# Shaping a helical minibinder against a bacterial superoxide dismutase

The target is a bacterial superoxide dismutase, an enzyme that converts superoxide to oxygen and hydrogen peroxide.

Target sequence: MLAVLALAIATPKTFAHCQVPCGIYGDDQRFAAMLEDVKTIRKATTQINLLAKDGSNANQLVRWVLTKEQHADKISETIHYYFLAQRIKEANPKYTQLLVAAHRIIVAAMKTKQAADPASVEVLQQRVVEFQKLYHEATAHKH

Starting binder, 77 residues: GEEEEEEEERAYQEYKEELIELALEMGPDVFPNMKRRMKERGEYSEEALQRRKRSFKEQVRRSVAEELAAQRARQAQ

This is the structural model for those sequences.
């Protein structure tokens, strides 16, 4: 008998649902996506500041402002609907710490929306990295 | 119903106006830089500056409306 977990991950049927999604794999994809969103927010923030000094291209200014809004919202949606709703378990010994760290990301993302401030983007990145580290510690098997 | 649809439209229009205001505030140097460039090209008058400010603000409003409409169209697919 092959290990059921290995077969579920390998999915032997092409139309079959993935029977046992790897939580650690899904978690890491979400962290990578949030860090990519931070990179996009940083780029948008830089472009907004350059375009404001140039003063000649309203269309591009607006596109970068909306891009910044959208990607900050994507981070908040990932925290709300994936981590808070599905992954942070009440039984986890670090439950309260995880909630605080997750909420700090939501607050930091909101602050990047309110101004084209490079410092606010660096705080957001720090909050994501801090949450990622805590989350991995909180979900790792003990030694 | 009709009441819920009217409230959703009002919320959308408020959000659009907030984004327009945000975009104008994100560029605090735009109007000082606009004035400086006009003076450098010998094109400055207060009337001309005000025309360009209005045109820029109208371009921002139009661009926000277009981007939001495009976003809604993509989400509806």
């Amino acid at each position: 008998m092959l290990a059921v977990l290995a077969l579920a991950i390998a999915t032997p049927k092409t139309f079959a649902h993935c029977q046992v999604p790897c939580g650690i794999y899904g978690d890491d994809q979400r962290f990578a996506a949030m860090l990519e969103d931070v990179k996009t927010i940083r780029k948008a923030t830089t472009q907004i500041n350059l375009l404001a000094k140039d003063g000649s291209n309203a269309n591009q200014l607006v596109r970068w402002v909306l891009t910044k809004e959208q990607h900050a919202d994507k981070i908040s949606e990932t925290i709300h609907y994936y981590f808070l709703a599905q992954r942070i378990k009440e039984a986890n010994p670090k439950y309260t710490q995880l909630l605080v760290a997750a909420h700090r990301i939501i607050v930091a993302a909101m602050k990047t929306k309110q101004a084209a401030d490079p410092a606010s983007v660096e705080v957001l990145q720090q909050r994501v990295v801090e949450f990622q580290k805590l989350y991995h510690e909180a979900t790792a098997h003990k030694h | 119903g009709e009441e819920e649809e009217e409230e959703e439209e009002r919320a959308y229009q408020e959000y659009k106006e907030e984004l327009i205001e945000l975009a104008l505030e994100m560029g605090p140097d735009v109007f000082p830089n606009m004035k400086r460039r006009m003076k450098e090209r010998g094109e400055y008058s207060e009337e001309a500056l005000q025309r360009r400010k209005r045109s820029f603000k109208e371009q921002v409003r139009r661009s926000v409306a277009e981007e939001l409409a495009a976003q809604r169209a993509r989400q509806a697919q």

The site spans two target helices, the G55–N57 loop between them, and a neighbouring patch at K113–A116. It mixes nonpolar residues such as L61, V62, V65 and L66 with charged ones such as D54, R63 and E69. The binder meets it with three helices.

The effect of each sequence change is inferred from modelling, so structures and outcomes alike are computed rather than measured. Each step mutates the baseline, the best design so far. Residues belong to the binder unless marked as the target's.

## Step 1: N33E, R37H and S63I

In helix 2, N33 hydrogen-bonds to the target's K53 backbone, while R37 forms a salt bridge and a backbone hydrogen bond with target D54. In helix 3, S63 rests against target N59 and V62. Incorporating these mutations is predicted to reduce affinity greatly. No reliable binding arrangement emerges. Lost polar contacts or crowding by isoleucine could be responsible, but the effects cannot be separated.

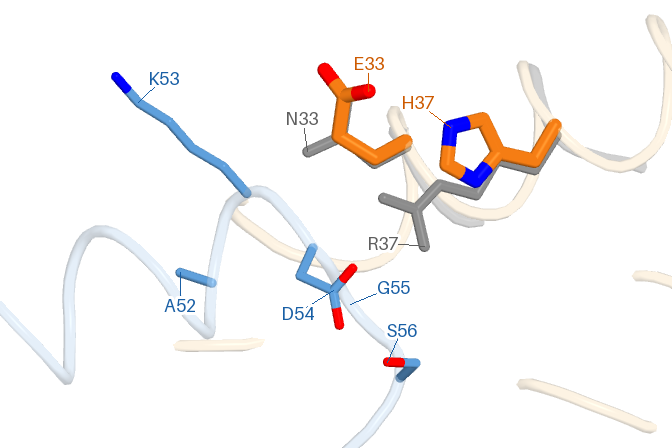
R37H and N33E overlaid on the baseline pose near target K53 and D54, with old side chains gray, new ones orange and target residues blue. Each close-up shows one of several predicted models, with close polar atoms joined by dashes; some don't hold up in repeat predictions, and the text doesn't count them.

## Step 2: Y15W

Y15, in helix 1, only grazes target E69. After Y15W, the predicted affinity is lower. Tryptophan comes no closer to engaging E69, and nearby L19 loses contact with target L66. The larger ring may disturb its neighbour while adding nothing itself.

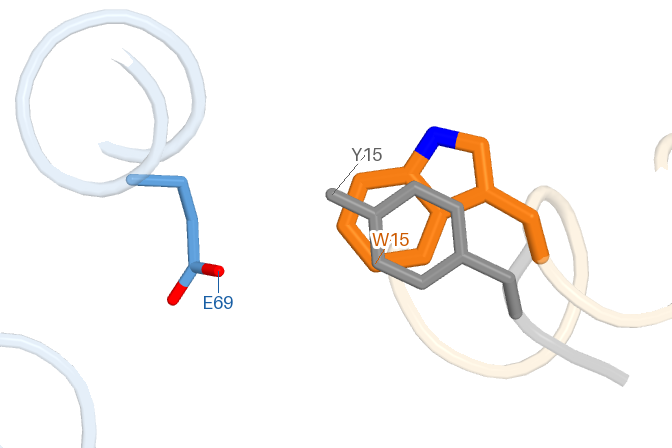
Y15W beside target E69.

## Step 3: V60W

V60, in helix 3, packs against target V62. Here V60W sharply lowers predicted binding. The model cannot place the binder with confidence, plausibly because an indole ring is too large for the space between these helices.

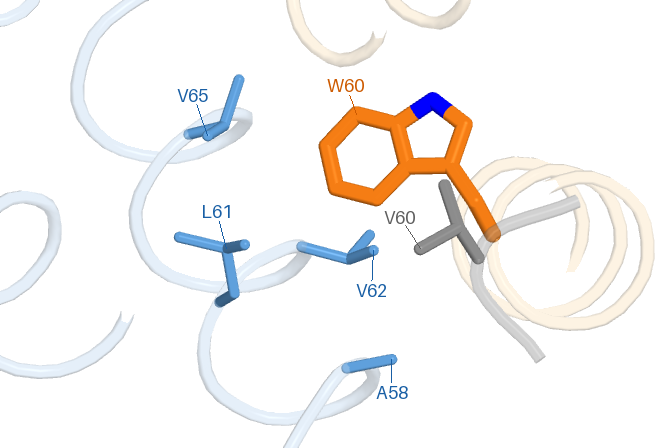
V60W with target A58, L61, V62 and V65.

## Step 4: L22F, F56L and E67Q

L22, in helix 1, contacts target E69 and Q114. In helix 3, F56 lies on target A58, and E67 touches target L66 and forms a salt bridge with target R63. Judged against the baseline, the trio confers diminished predicted binding.

F22 reaches target V65, A115 and A116, while M26 loses V65 and A115, suggesting competition for one patch. L56 makes only glancing contact, and L19 loses target L66. Q67 exchanges the salt bridge for a hydrogen bond to the target's N59 backbone, and Y15 gains one to target E69. These new bonds apparently do not offset the losses.

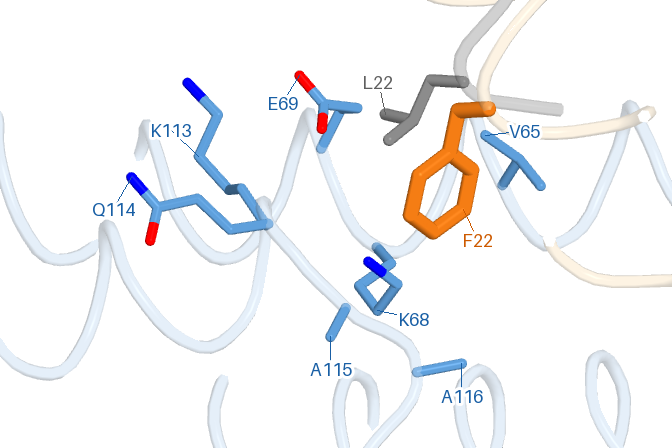
L22F with target V65, E69 and K113–A116.

## Step 5: L22F, R37F and Q71T

L22 lies against target E69 and Q114, R37 pairs with target D54, and Q71 in helix 3 brushes target Q70. With these mutations, the binder likely ranks far below the baseline, and its placement becomes uncertain. Phenylalanine cannot supply arginine's charge or side-chain hydrogen bonds, though the other changes may also contribute.

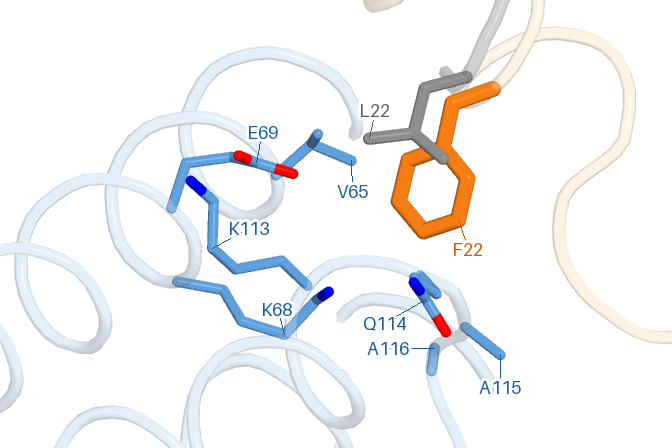
L22F near target V65, K68, E69 and Q114.

## Step 6: L19P

L19, in helix 1, packs against target L66 and E69. Given L19P, predicted binding drops steeply, and no dependable pose remains. Proline lacks the amide hydrogen needed within a helix, so it probably distorts helix 1 as well as removing leucine's contacts.

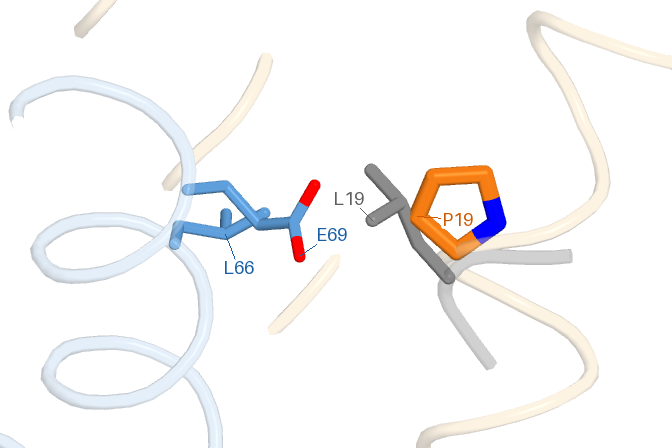
L19P overlaid on the baseline pose beside target L66 and E69.

## Step 7: F56W

F56 packs against target A58 alone. Incorporating F56W is predicted to boost affinity. Tryptophan covers target G55, N57, A58 and L61, although V30 loses its contact with G55. The broad ring probably suits this spot because small target residues leave the loop's surface accessible. F56W enters the baseline.

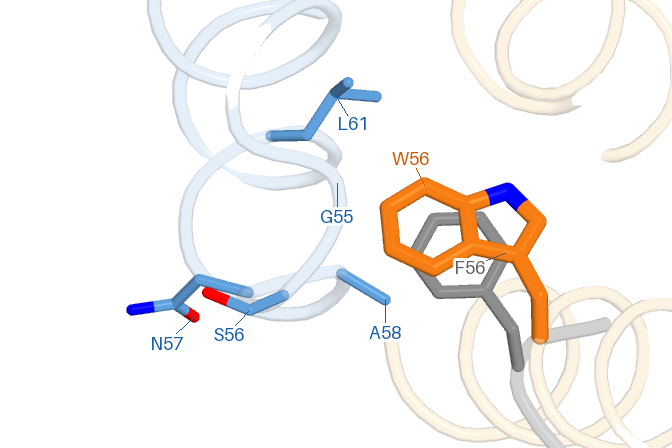
F56W with target G55–A58 and L61.

## Step 8: L19F, D29Y and S63L

In the updated baseline, L19 contacts target L66, and D29 in helix 2 skims target A52. S63 hydrogen-bonds to target N59 and touches target V62. After these mutations, predicted affinity is much lower, with no trustworthy pose. As in step 1, a larger hydrophobic residue replaces S63, making it a suspect without isolating it.

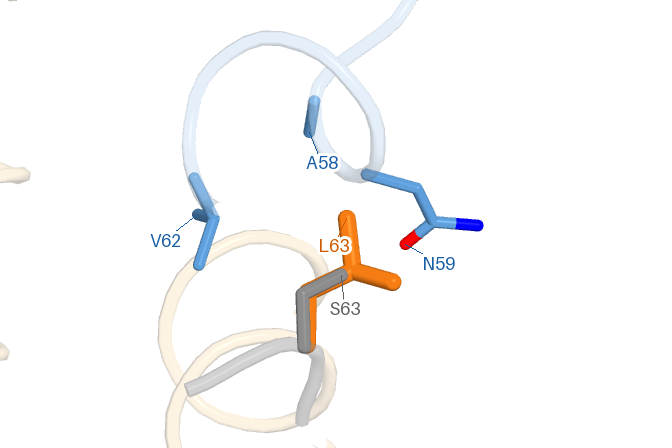
S63L overlaid on the baseline pose near target A58, N59 and V62.

## Step 9: L22Y

L22 now sits against target V65 and E69. Here L22Y greatly lowers predicted binding. Tyrosine keeps only V65, and distant W56 loses target G55 and N57. An aromatic ring at position 22 may unsettle the wider fit, consistent with both designs containing L22F.

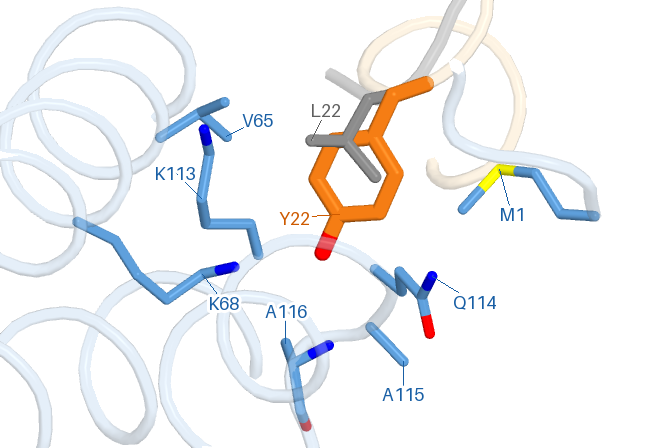
L22Y near target V65, K68 and K113–A116, with the old binder overlaid on the new pose.

## Step 10: L19F

L19 rests on target L66. Judged against the baseline, L19F confers essentially no change in predicted binding. Phenylalanine extends to target V65 and E69 as well, so the ring seems to fit, yet wider contact brings no clear advantage. The baseline retains leucine.

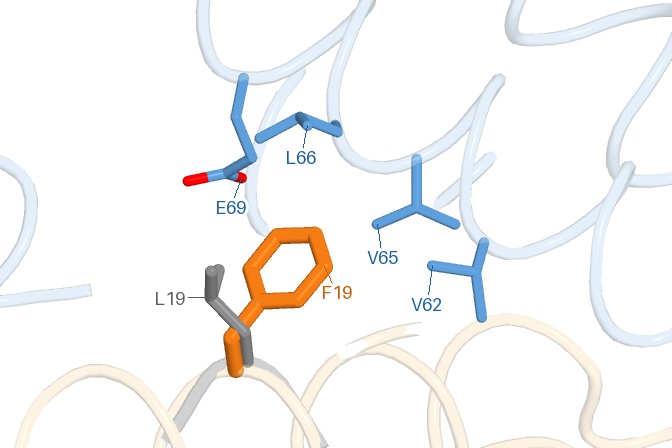
L19F with target V62, V65, L66 and E69, with the old binder overlaid on the new pose.

## Step 11: M26V

M26, at the end of helix 1, reaches target I48, V65, A115 and A116. With M26V, the binder likely ranks far below the baseline. Valine touches only I48. Methionine's long, flexible chain appears to bridge nonpolar surfaces that a short, branched one cannot span.

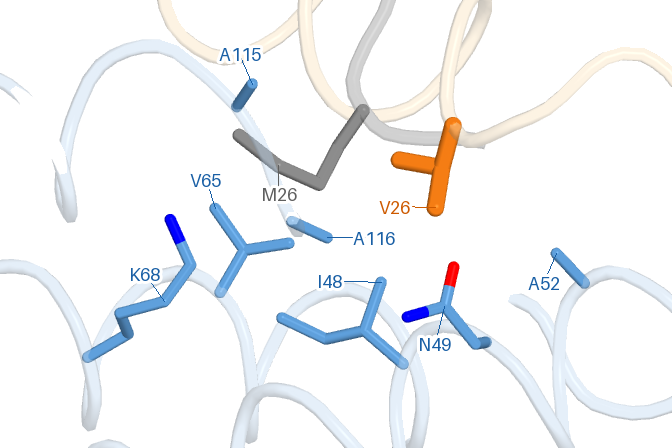
M26V with target I48, V65, A115 and A116.

## Step 12: G27L

G27, in the loop after helix 1, makes marginal contact with target A52. Given G27L, predicted binding drops markedly. Leucine packs against target A52 and L61, and M26 gains target K68, while L22 loses target V65. These contacts do not explain so large a decline; the turn may need glycine's backbone freedom.

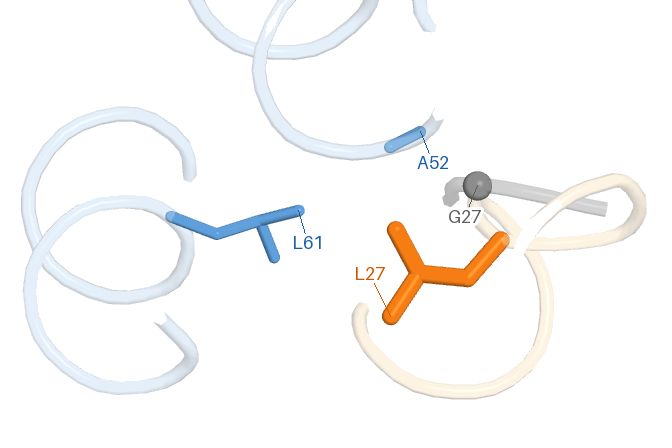
G27L beside target A52 and L61.

## Step 13: L19F, V60I and E67V

L19 contacts target L66, V60 contacts target V62, and E67 touches target L66 while pairing with target R63. Incorporating the three mutations is expected to boost affinity.

F19 covers target V65 and L66, I60 adds target A58, and V67 packs against target V62 and R63. S63 now hydrogen-bonds to the target's N59 backbone. Closer nonpolar packing seems to outweigh the lost salt bridge. Since L19F alone is neutral, the gain probably involves the helix 3 changes or their combination with it. All three are carried forward.

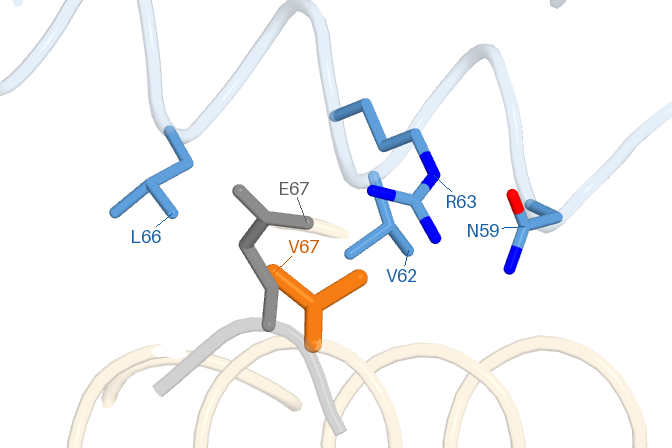
E67V with target N59, V62, R63 and L66.

## Step 14: F19Y, V64I and Q71H

F19 lies on target V65 and L66, V64 in helix 3 meets target V62, and Q71 grazes target L66 and Q70. After these mutations, predicted affinity is far lower, and the binder has no well-defined placement. A hydroxyl against nonpolar surface or extra bulk at position 64 could interfere, but neither is tested alone here.

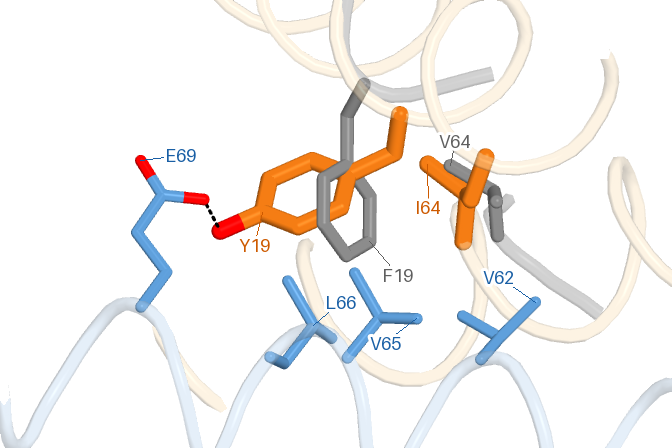
F19Y and V64I with target V62, V65, L66 and E69.

## Step 15: R52P, Q59V and Q71D

All three positions lie in helix 3. R52 has no persistent target contact, Q59 brushes target A58, and Q71 skims target L66 and Q70. Here the mutations severely lower predicted binding, leaving no credible pose. Little direct contact is at stake, so the cause may be structural: proline breaks helices, and valine and aspartate favor them only weakly.

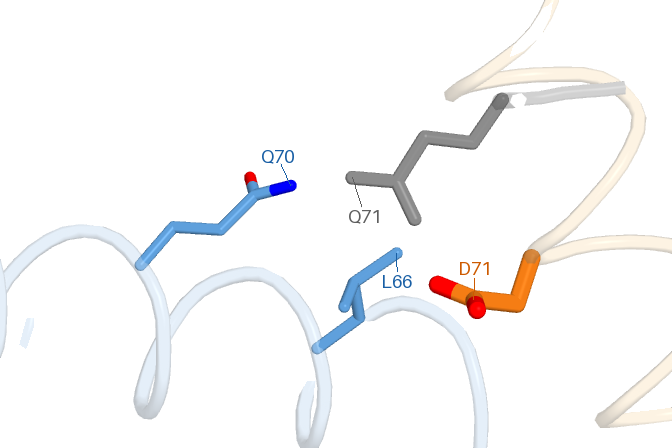
Q71D overlaid on the baseline pose near target L66 and Q70.

## Step 16: F19V, W56V and I60M

F19 covers target V65 and L66, W56 covers target G55 and A58, and I60 contacts target A58 and V62. Judged against the baseline, this set confers greatly diminished predicted binding. The model finds no convincing arrangement. Replacing two large rings with valines probably removes too much packing surface, while methionine's role remains unresolved.

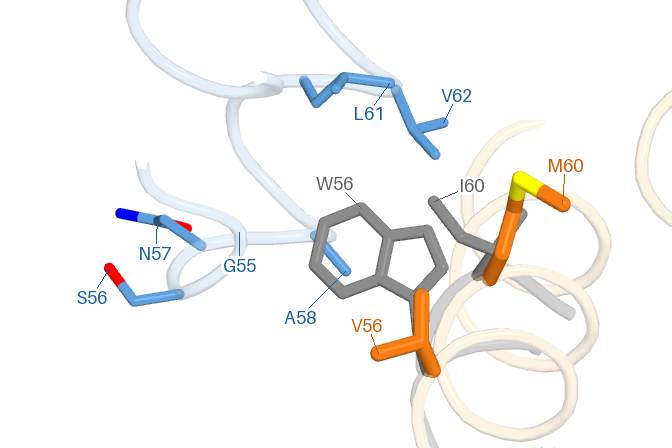
I60M and W56V overlaid on the baseline pose with target G55–A58, L61 and V62.

## Step 17: S63M

S63 hydrogen-bonds to the target's N59 backbone and sits against target V62. With S63M, the binder likely ranks far below the baseline. Methionine touches target A58, N59 and V62, but the hydrogen bond disappears and the binder shifts. Together with steps 1 and 8, this suggests a tight spot suited to a small, polar side chain.

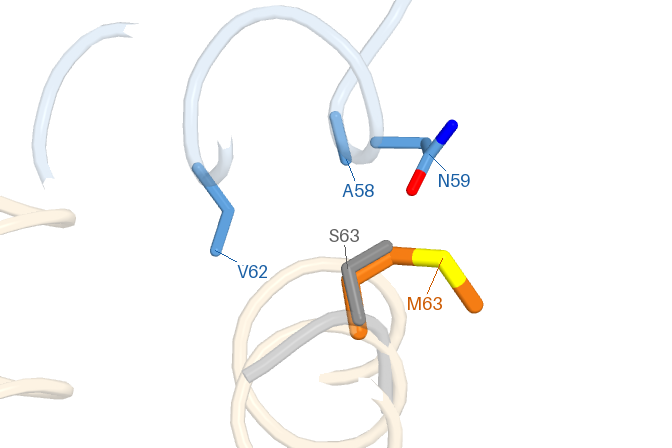
S63M with target A58, N59 and V62, with the old binder overlaid on the new pose.

## Step 18: E4A, A23V and D29E

In helix 1, E4 has no lasting target contact and A23 only just reaches target L61 and V62. D29 also lacks steady contact in this baseline. Given these mutations, predicted binding rises.

V23 packs against target L61, V62 and V65, and W56 gains target S56. A4 stays away from the interface, and E29 merely grazes target A52. Valine filling a nonpolar gap is the likeliest explanation, although it is not isolated. All three join the baseline.

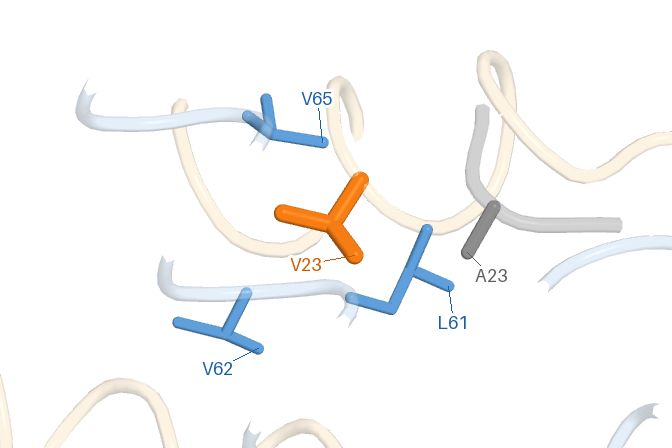
A23V with target L61, V62 and V65.

## Step 19: V64L

V64 packs against target V62. Incorporating V64L is predicted to reduce affinity greatly. Leucine adds target L66, and F19, M26 and V67 also gain contacts. However, V23 loses target V62, I60 loses target A58, and R37 loses its hydrogen bond to the target's D54 backbone. The longer side chain probably pushes a close-fitting interface out of register.

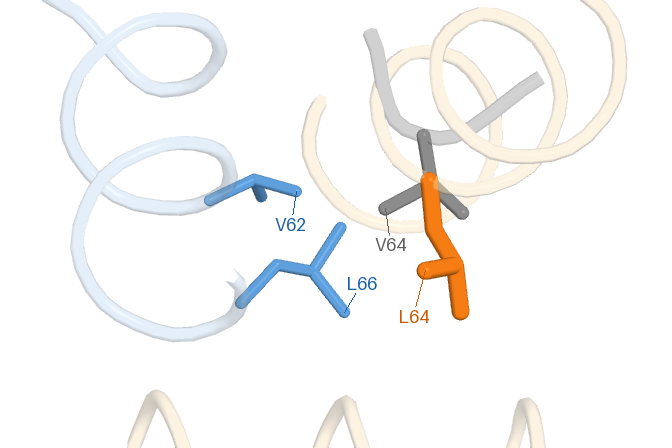
V64L beside target V62 and L66.

## What the target wants from a binder

The best design is that of step 18, carrying E4A, L19F, A23V, D29E, F56W, V60I and E67V. It has a confidently modelled interface and is predicted to bind far better than the starting design.

Final sequence: GEEAEEEEERAYQEYKEEFIELVLEMGPEVFPNMKRRMKERGEYSEEALQRRKRSWKEQIRRSVAEVLAAQRARQAQ

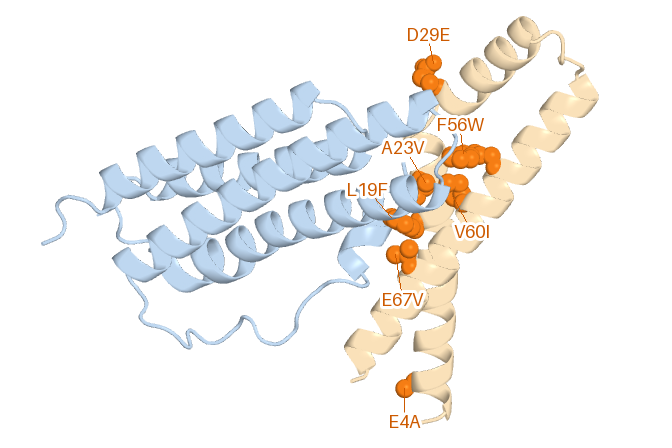
The final complex, with the target pale blue, the binder pale orange and side chains that differ from the start shown as orange spheres.

The predictions favor closely fitted nonpolar side chains around target L61, V62, V65 and L66. Helix 1 supplies leucine or phenylalanine at 19, leucine at 22, valine at 23 and a long methionine at 26 that reaches target I48, A115 and A116. Helix 3 supplies compact, branched I60, V64 and V67, with L68 against target L66. A broad tryptophan is favored at 56, over the target's G55–N57 loop.

The favored polar contacts involve the target's backbone: S63 bonds to target N59, and R37 to target K53 and D54, although R37 is never varied alone. The starting salt bridge to target R63 appears dispensable.

The predictions disfavor aromatic rings at 22, tryptophan at 15 or 60, extra bulk at 63 or 64, shortening M26, leucine in place of G27, and proline within helices. Added contacts appear useful only when the rest of the interface stays seated.